Reshaping a minibinder against a bacterial restriction endonuclease

The starting design was a helical minibinder of 94 residues, modelled with its long first helix lying across a bacterial restriction endonuclease and its second and third helices adding support. All structures were computed, and each change in binding reflects how a predictive model rated the interface, with nothing measured.

Target sequence: MSWNLRTLDSLLEKSGSNRAGTHDYPVLSITMKGGLVDQSEKFKKRVASQNTTNYRIAYRNELVVGFPIDEGVLGFQAKYPAGIVSPAYDIWKLRDPSNTHIPYLERYLRSRQARWIYASKMQGAVARRRSLTKTDFLCLEIPFPPLDD

Starting binder sequence: DDDDDEEEIDKLLKQVTKQFQKFPFEIYIQFIKPQKNNKDGPSDFDELFQSGSPRTRKVFSMFEKILKKLKNKKYDNKELKKELKKLQKLLKEQ

Predicted starting complex, target first:
Amino acid sequence: MSWNLRTLDSLLEKSGSNRAGTHDYPVLSITMKGGLVDQSEKFKKRVASQNTTNYRIAYRNELVVGFPIDEGVLGFQAKYPAGIVSPAYDIWKLRDPSNTHIPYLERYLRSRQARWIYASKMQGAVARRRSLTKTDFLCLEIPFPPLDD
Amino acid sequence: DDDDDEEEIDKLLKQVTKQFQKFPFEIYIQFIKPQKNNKDGPSDFDELFQSGSPRTRKVFSMFEKILKKLKNKKYDNKELKKELKKLQKLLKEQ
């Protein structure tokens, strides 16, 4: 059996151009353990005091990437038709969601192996960055298992 | 020369990362199968690598040590270069 290598560029395209404005969408935050979680249920006072007008809208099955990525601060929005996240986060949509195994992709992208790949592209002896560039992110090759295992 | 060593470290790191990215396809098969009825079982690839072969665990341990040294800027250039070459050789054996 041979594994299928797919670049993130072949799987994702840029999203997150829509802003919350005055819409009353649930506020989501990224956690290291749980990915995107509903901030408004857990932090009602904090949400009520926030100005979320400029937050980005993350639709269901879109990938939200926060900081630092080498600690697994990313996840797919799976809970609501729409939620809003910090404007500092990148949001990506799947080019073909019906043919993409989202649970596998999320688990791989949050894995220690992937996080070490992120770190290795951020930390050199000469070249050093605090964040992974979008080019390096999109050039990642994701190994997918054969369909018939 | 330290400057030459630092540029070679970055070159080796890039090469090792590319090889590491393709390493352990067999471990991914274990990840996609239904987990055993174990509530504390692995929930991501990190936990599955704990059950990998001795070679897989050594690869991951070596890469982790190298990345920690780079992050902390606590390393001798010649020693780190040797560690990267050793890891590169280990990755090629698969």
């Amino acid at each position: 059996m041979s594994w299928n290598l797919r670049t993130l560029d072949s799987l994702l395209e840029k999203s997150g151009s829509n802003r919350a404005g005055t819409h009353d969408y649930p506020v989501l935050s990224i956690t290291m353990k749980g990915g995107l979680v509903d901030q408004s249920e857990k932090f009602k006072k904090r949400v009520a005091s926030q100005n979320t007008t400029n937050y980005r809208i993350a639709y269901r099955n879109e990938l939200v990437v926060g900081f630092p990525i080498d600690e697994g601060v990313l996840g797919f929005q799976a809970k609501y038709p729409a939620g809003i996240v910090s404007p500092a986060y990148d949001i990506w949509k799947l080019r073909d969601p019906s043919n993409t195994h989202i649970p596998y992709l999320e688990r791989y992208l949050r894995s220690r192996q992937a996080r070490w790949i992120y770190a290795s592209k951020m930390q050199g002896a000469v070249a050093r960055r605090r964040s992974l560039t979008k080019t390096d992110f999109l050039c990642l090759e994701i190994p997918f298992p054969p369909l018939d295992d | 020369d330290d400057d030459d060593d630092e540029e070679e470290i970055d070159k080796l790191l890039k090469q090792v990362t590319k090889q590491f990215q393709k390493f352990p396809f067999e471990i991914y098969i274990q990840f996609i199968k239904p987990q055993k009825n174990n509530k504390d079982g692995p929930s991501d690839f990190d936990e599955l690598f704990q059950s990998g072969s001795p070679r897989t665990r050594k690869v991951f341990s070596m890469f982790e040590k190298i990345l920690k040294k780079l992050k902390n800027k606590k390393y001798d250039n010649k020693e780190l270069k040797k560690e990267l070459k050793k890891l590169q050789k280990l990755l090629k054996e698969q």

Near the start of helix 1, binder D10 hydrogen-bonded to the backbone of the target loop A125 to A127. Farther along, binder L13, T17 and F20 followed the target helix spanning Q113 to S120, while binder F25, Y28 and I29 gathered around target W3. Helix 2 set F45 against target Y104, R107, Y108 and S111, and helix 3 covered target W116 with F60, F63, E64 and L67. This design was the first baseline.

The mutant D10N+K73P was a far poorer predicted binder. It could not be placed reliably on the target, so only the old contacts offered clues. Binder D10 had accepted hydrogen bonds from the target loop, a task that suits a charged carboxylate better than a neutral amide. Proline may also have distorted the binder loop where K73 had met target R128.

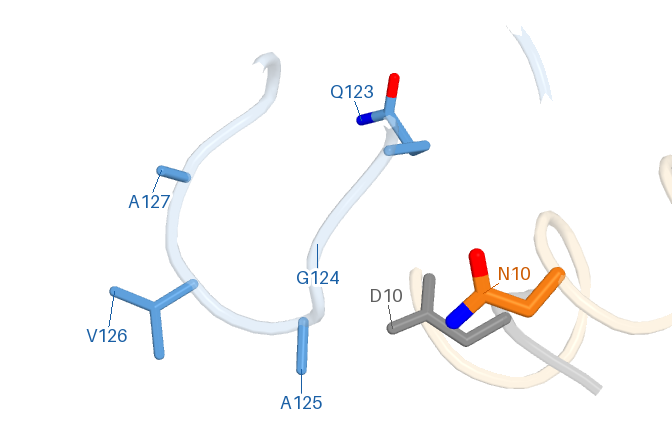
D10N beside target Q123 to A127, with the old side chain gray, the new one orange and target residues blue. Only one of the repeated predictions is pictured each time, with dashes for its possible hydrogen bonds; the text follows the consensus of the predictions, so the two can differ.

With D10Y+F63V+L70E, computed binding went down sharply, and the binder's position became uncertain. Tyrosine replaced the small loop-binding carboxylate with a bulky ring, valine shrank a side chain that had covered target W116 and S120, and glutamate added charge where the binder backbone had bonded to target R128. Any of these could have contributed.

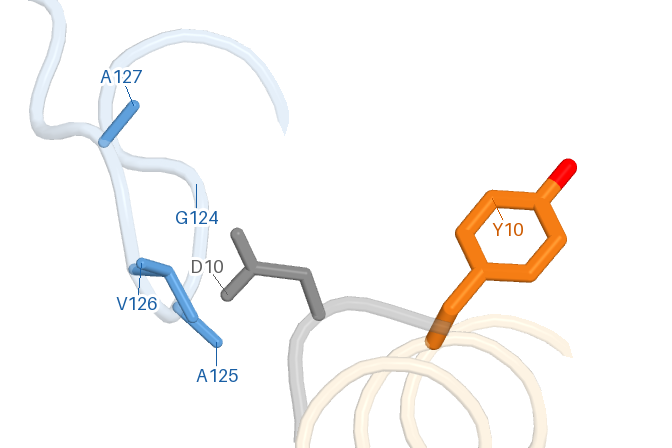
D10Y beside target G124, A125, V126 and A127.

E6G+L13F+L70Y was predicted to diminish binding. Binder F13 still touched target S120, but G6 lost target A125, and Y70 exchanged a backbone bond to target R128 for contact with Q123. Binder I9 and D10 also lost part of their hold on the target loop, a loosening that new salt bridges elsewhere apparently did not repay.

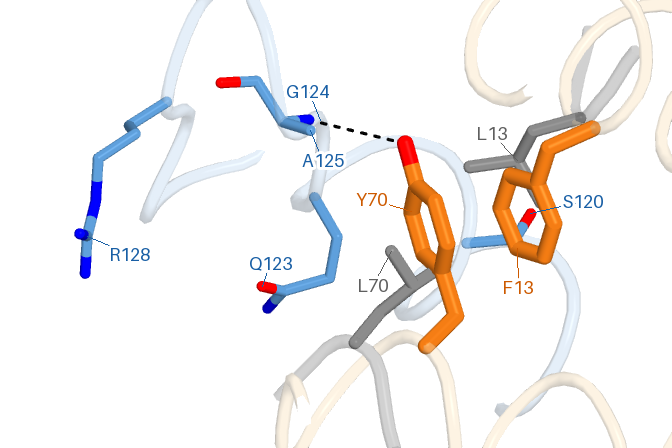
L70Y and L13F with target S120, Q123, G124, A125 and R128.

Computed binding fell steeply for L67W+K71N, which had no dependable placement. Binder L67 had nestled among target W116, A119 and S120, and binder K71 had rested on target Q123. Tryptophan may have been too large for the leucine's space, although the shortened side chain at 71 could also have mattered.

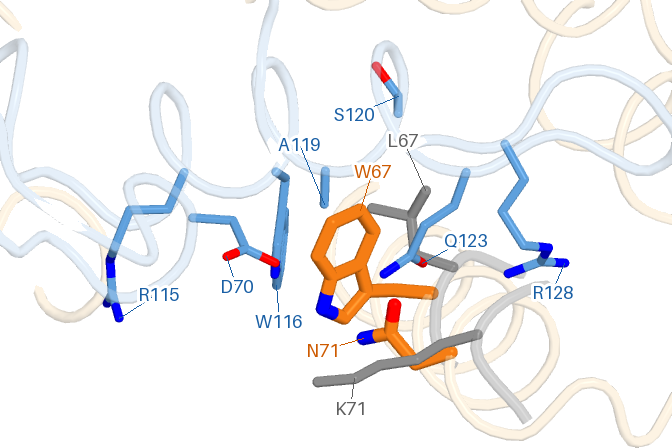
L67W and K71N, laid onto the earlier design's pose, near target W116, A119, S120 and Q123.

T17N+K73L was predicted to diminish binding greatly, and no trustworthy complex emerged. Binder T17 had both touched target I117 and hydrogen-bonded to S120, a double role suited to threonine's methyl and hydroxyl groups. Asparagine may have fitted it poorly. K73L removed a positive charge beside target R128, but any benefit was hidden in the overall loss.

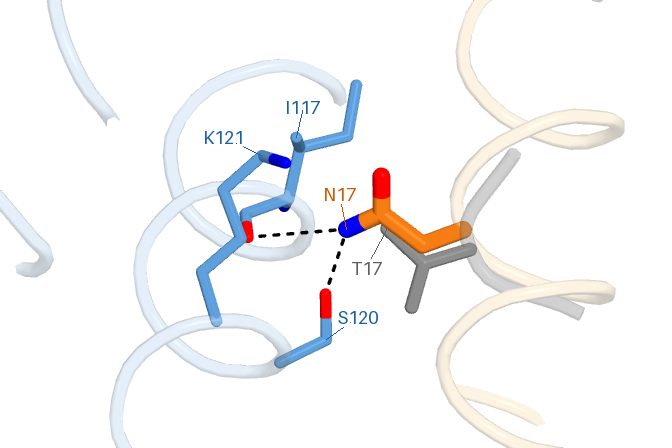
T17N with target I117, S120 and K121.

The mutant Q21Y+F25L+L70N was a poorer predicted binder. Binder Y21 touched more of the target but gave up glutamine's hydrogen bond to the target E141 backbone, and binder L25 kept target W3 and P143 while losing L5. Binder N70 added bonds to target Q123 and G124, yet D10's grip on the same loop weakened. The new contacts may have come at the expense of better ones.

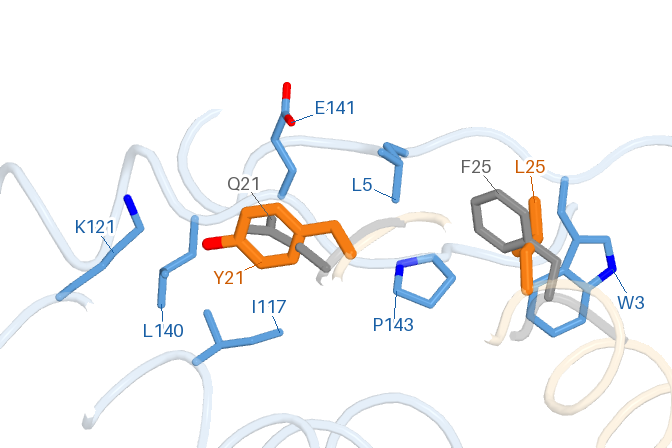
Q21Y and F25L among target W3, L5, I117, L140, E141 and P143.

For F45A+F60I, computed binding went down. Binder I60 stayed on target W116, whereas A45 reached only target R112, abandoning the patch of Y104, R107, Y108 and S111 that the ring had covered. Binder Y28 also slipped off target P143. Lost packing was a plausible cause, though neither swap was tested alone.

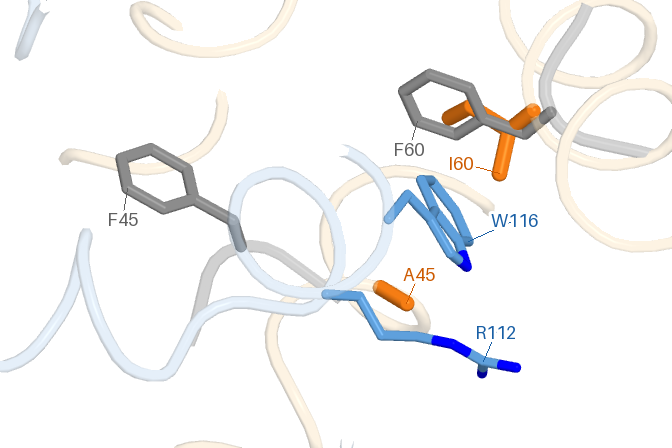
F45A and F60I with target R112 and W116, the old binder laid onto the new pose.

E6L+F25V+P34V was predicted to boost binding and became the baseline. Binder E6 had touched only target A125, while leucine reached V126 as well, a sensible match for two nonpolar side chains. Binder V25 retained only target W3, and V34 made no lasting contact. Elsewhere, binder Y28 gained target Y104 and binder L70 gained target A125. Better coverage of the loop may have outweighed the smaller footprint at 25.

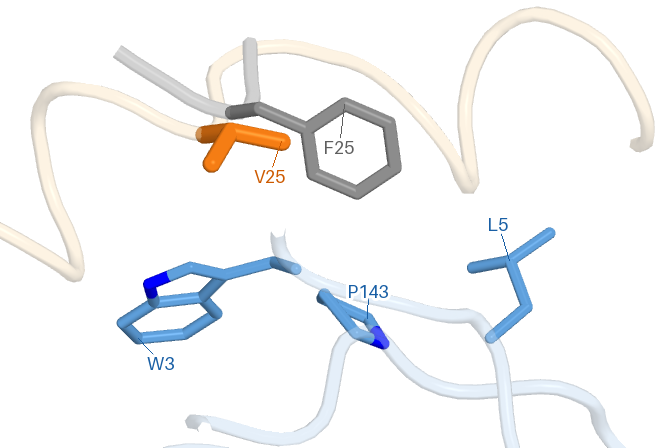
F25V with target W3, L5 and P143.

Adding P24L+F45P gave a better predicted binder, and both swaps were carried forward. Binder P24 had only grazed target Q113, while leucine lay against both Q113 and Y108 and is generally more comfortable within a helix. Binder V25 shifted from target W3 to L5 and P143. Binder P45 kept just target R107, so a large ring at 45 was evidently dispensable in this setting.

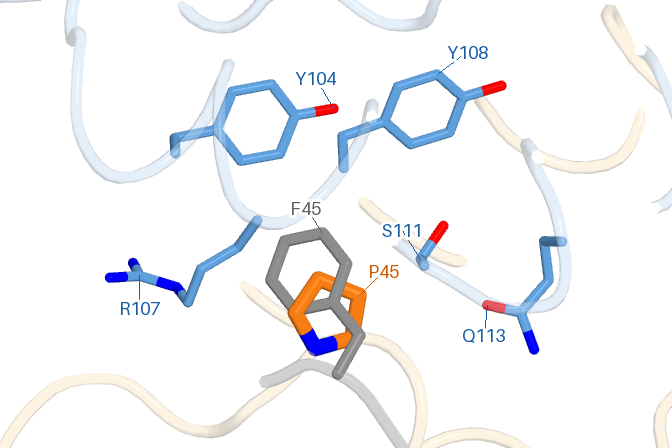
F45P with target Y104, R107, Y108, S111 and Q113.

D3E+F49A left computed binding about the same, and the baseline stood. Binder position 3 had no stable target contact with either acid. Binder F49 had leaned on target R112, whereas alanine merely brushed R112 and Q113, suggesting that the ring contributed little.

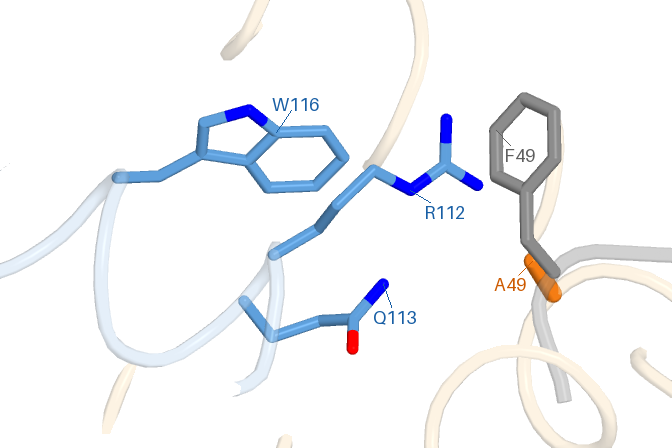
F49A with target R112, Q113 and W116.

L6V+L13A+K71E was a much poorer predicted binder, with no reliable bound arrangement. Two swaps shortened binder leucines, one that had covered target A125 and V126 and one that had met target S120. The third reversed the charge at binder position 71, whose backbone had bonded to target R128. Thinner packing and altered charge were both possible causes.

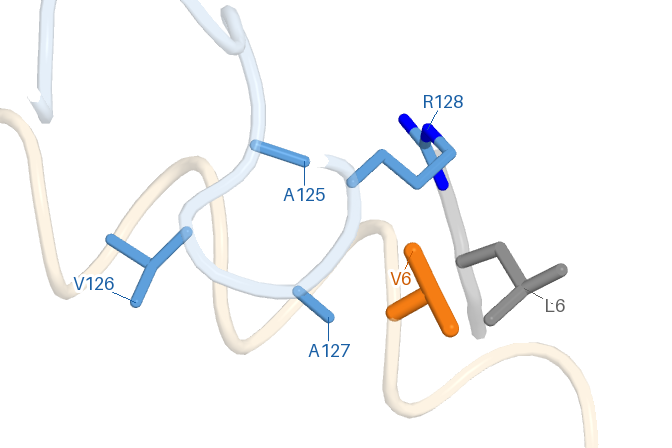
L6V beside target A125, V126, A127 and R128.

With D10L+F60V+L67Y, computed binding dropped far below the baseline, and the binder found no convincing position. Leucine could not supply binder D10's side-chain hydrogen bonds, while the other swaps altered two residues lying on target W116. Three different replacements of D10 had now accompanied large losses, which implicated the aspartate without isolating it.

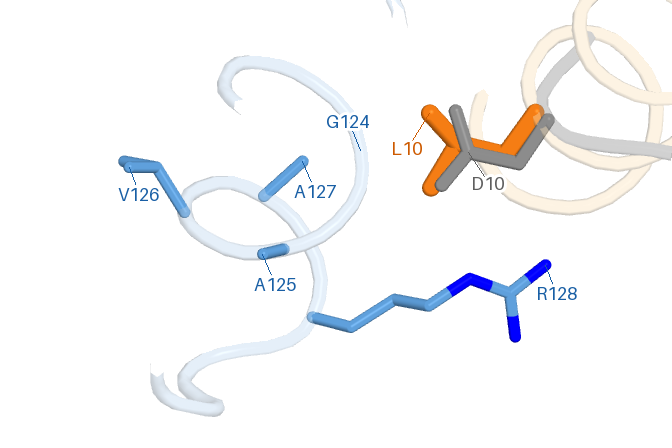
D10L beside target G124 to R128.

L24M+Y28I was predicted to make little difference to binding and was not kept. Binder M24 held target Q113 but lost Y108. Binder I28 preserved the tyrosine's contacts with target W3, Y108 and P143 and added Y104. This patch seemed to accept more than one hydrophobic shape.

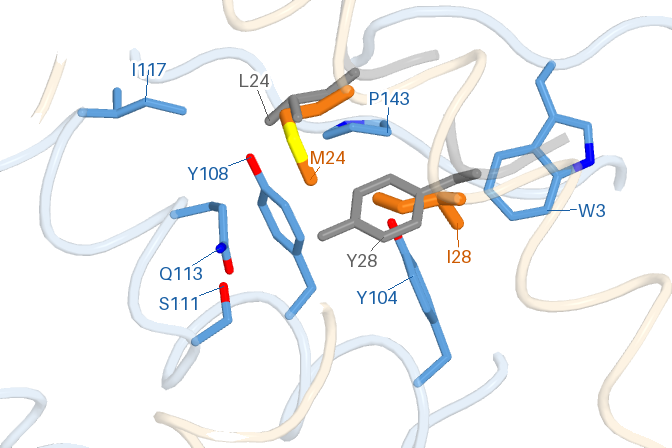
Y28I and L24M among target W3, Y104, Y108, Q113 and P143.

Computed binding went up with I29A+P42D+D76K, which became the new baseline. Binder P42 had scarcely reached target R107, whereas aspartate hydrogen-bonded to target H101. Binder A29 still touched target W3, and K76 stayed clear of the interface. Binder V25 regained target W3, and binder V34 now met target W3 and H101. The smaller residue at 29 and the loss of a rigid proline may have let the binder loop settle closer.

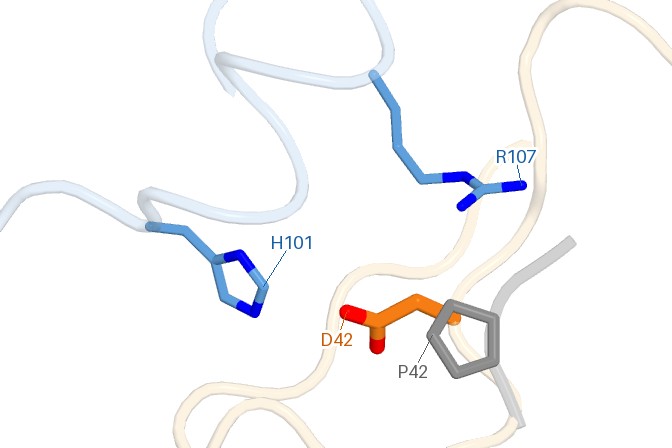
P42D with target H101 and R107.

I32Y+G41T+N72K was neither a better nor a poorer predicted binder, so the baseline remained. Binder Y32 added target Y104 to isoleucine's contact with W3, but binder V34 lost target W3, H101 and Y104, apparently an even trade. Binder positions 41 and 72 had no persistent target contact before or after.

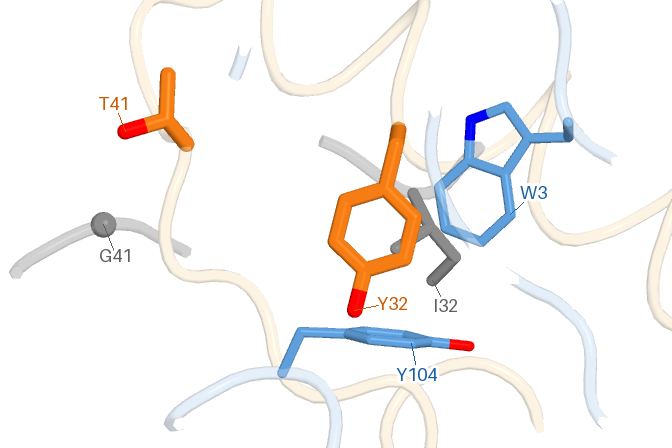
I32Y and G41T with target W3 and Y104.

For F49Q+L70M+K71R, computed binding held roughly level, and the swaps were set aside. Binder Q49 covered target R112 and W116 as phenylalanine had. Binder R71 gained a salt bridge to target E71, while binder M70 added target G124 but lost its backbone bond to R128. Binder D10 also lost its bond to target A127, so gains and losses may have cancelled.

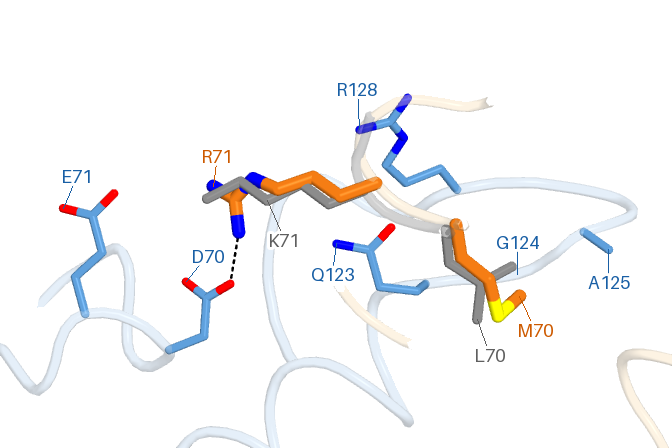
L70M and K71R with target E71, G124, A125 and R128.

I32Y+K81I left predicted binding essentially unchanged and was not carried forward. Binder position 81, in helix 4, made no regular target contact. Binder Y32 again reached target W3 and Y104 as V34 withdrew. Seeing the same exchange with different companion swaps suggested that binder positions 32 and 34 competed for one surface.

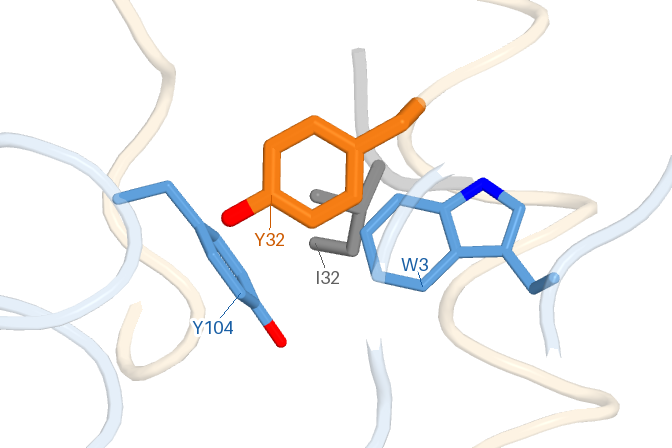
I32Y with target W3 and Y104.

Q21H+K36R+F49R was predicted to diminish binding severely. Binder H21 kept the hydrogen bond to the target E141 backbone but lost target L5, and binder R36 left target D148 for glancing contacts nearby. Binder R49 came away from target R112 and W116. Since alanine and glutamine had been tolerated at 49, repulsion from target R112 was a likelier explanation than loss of the ring, though the other swaps may have shared the blame.

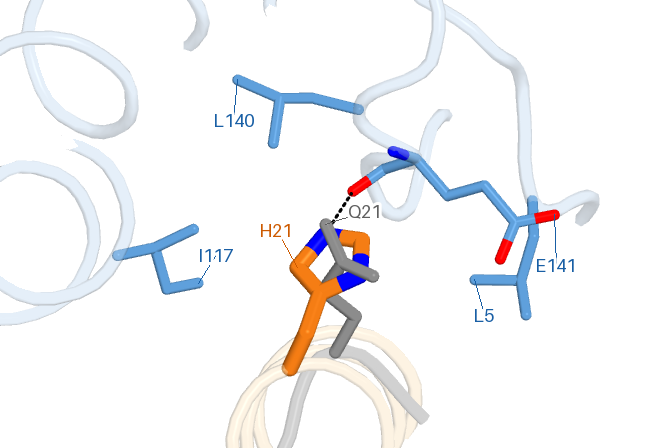
Q21H with target L5, I117, L140 and E141.

The best design overall combined E6L+P24L+F25V+I29A+P34V+P42D+F45P+D76K. It was a far better predicted binder than the starting design, and its interface was modelled with confidence.

Final binder sequence: DDDDDLEEIDKLLKQVTKQFQKFLVEIYAQFIKVQKNNKDGDSDPDELFQSGSPRTRKVFSMFEKILKKLKNKKYKNKELKKELKKLQKLLKEQ

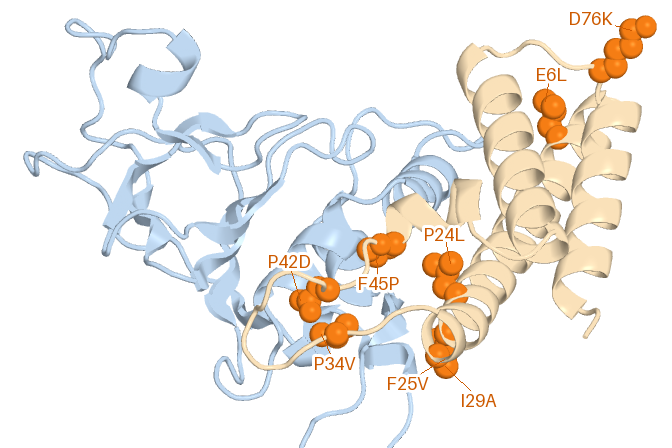
The final complex, with the target pale blue, the binder pale orange and side chains that differ from the start as orange spheres.

Every mutant combined several swaps, so the preferences of single positions remained inferences. At the target loop from G124 to A127, the predictions favored aspartate at binder position 10 to accept backbone hydrogen bonds, with nonpolar L6, I9 and L70 around it. Along the target helix, they favored retaining binder L13 and the small hydroxyl-bearing T17 against target S120, and hydrophobic F20, F60, F63 and L67 around target W116. Binder Q21 supplied a further polar link to the target E141 backbone.

On the surface formed by target W3, Y104, Y108 and P143, the predictions favored hydrophobic binder residues at 24, 25, 28 and 34, with some freedom of shape. These went with a small residue at 29 and a hydrogen-bonding aspartate at 42 for target H101. The binder changes to avoid were those that accompanied large predicted losses, especially replacing D10 or T17, trimming L13, putting a large aromatic at 67, or placing a positive charge at 49 beside target R112.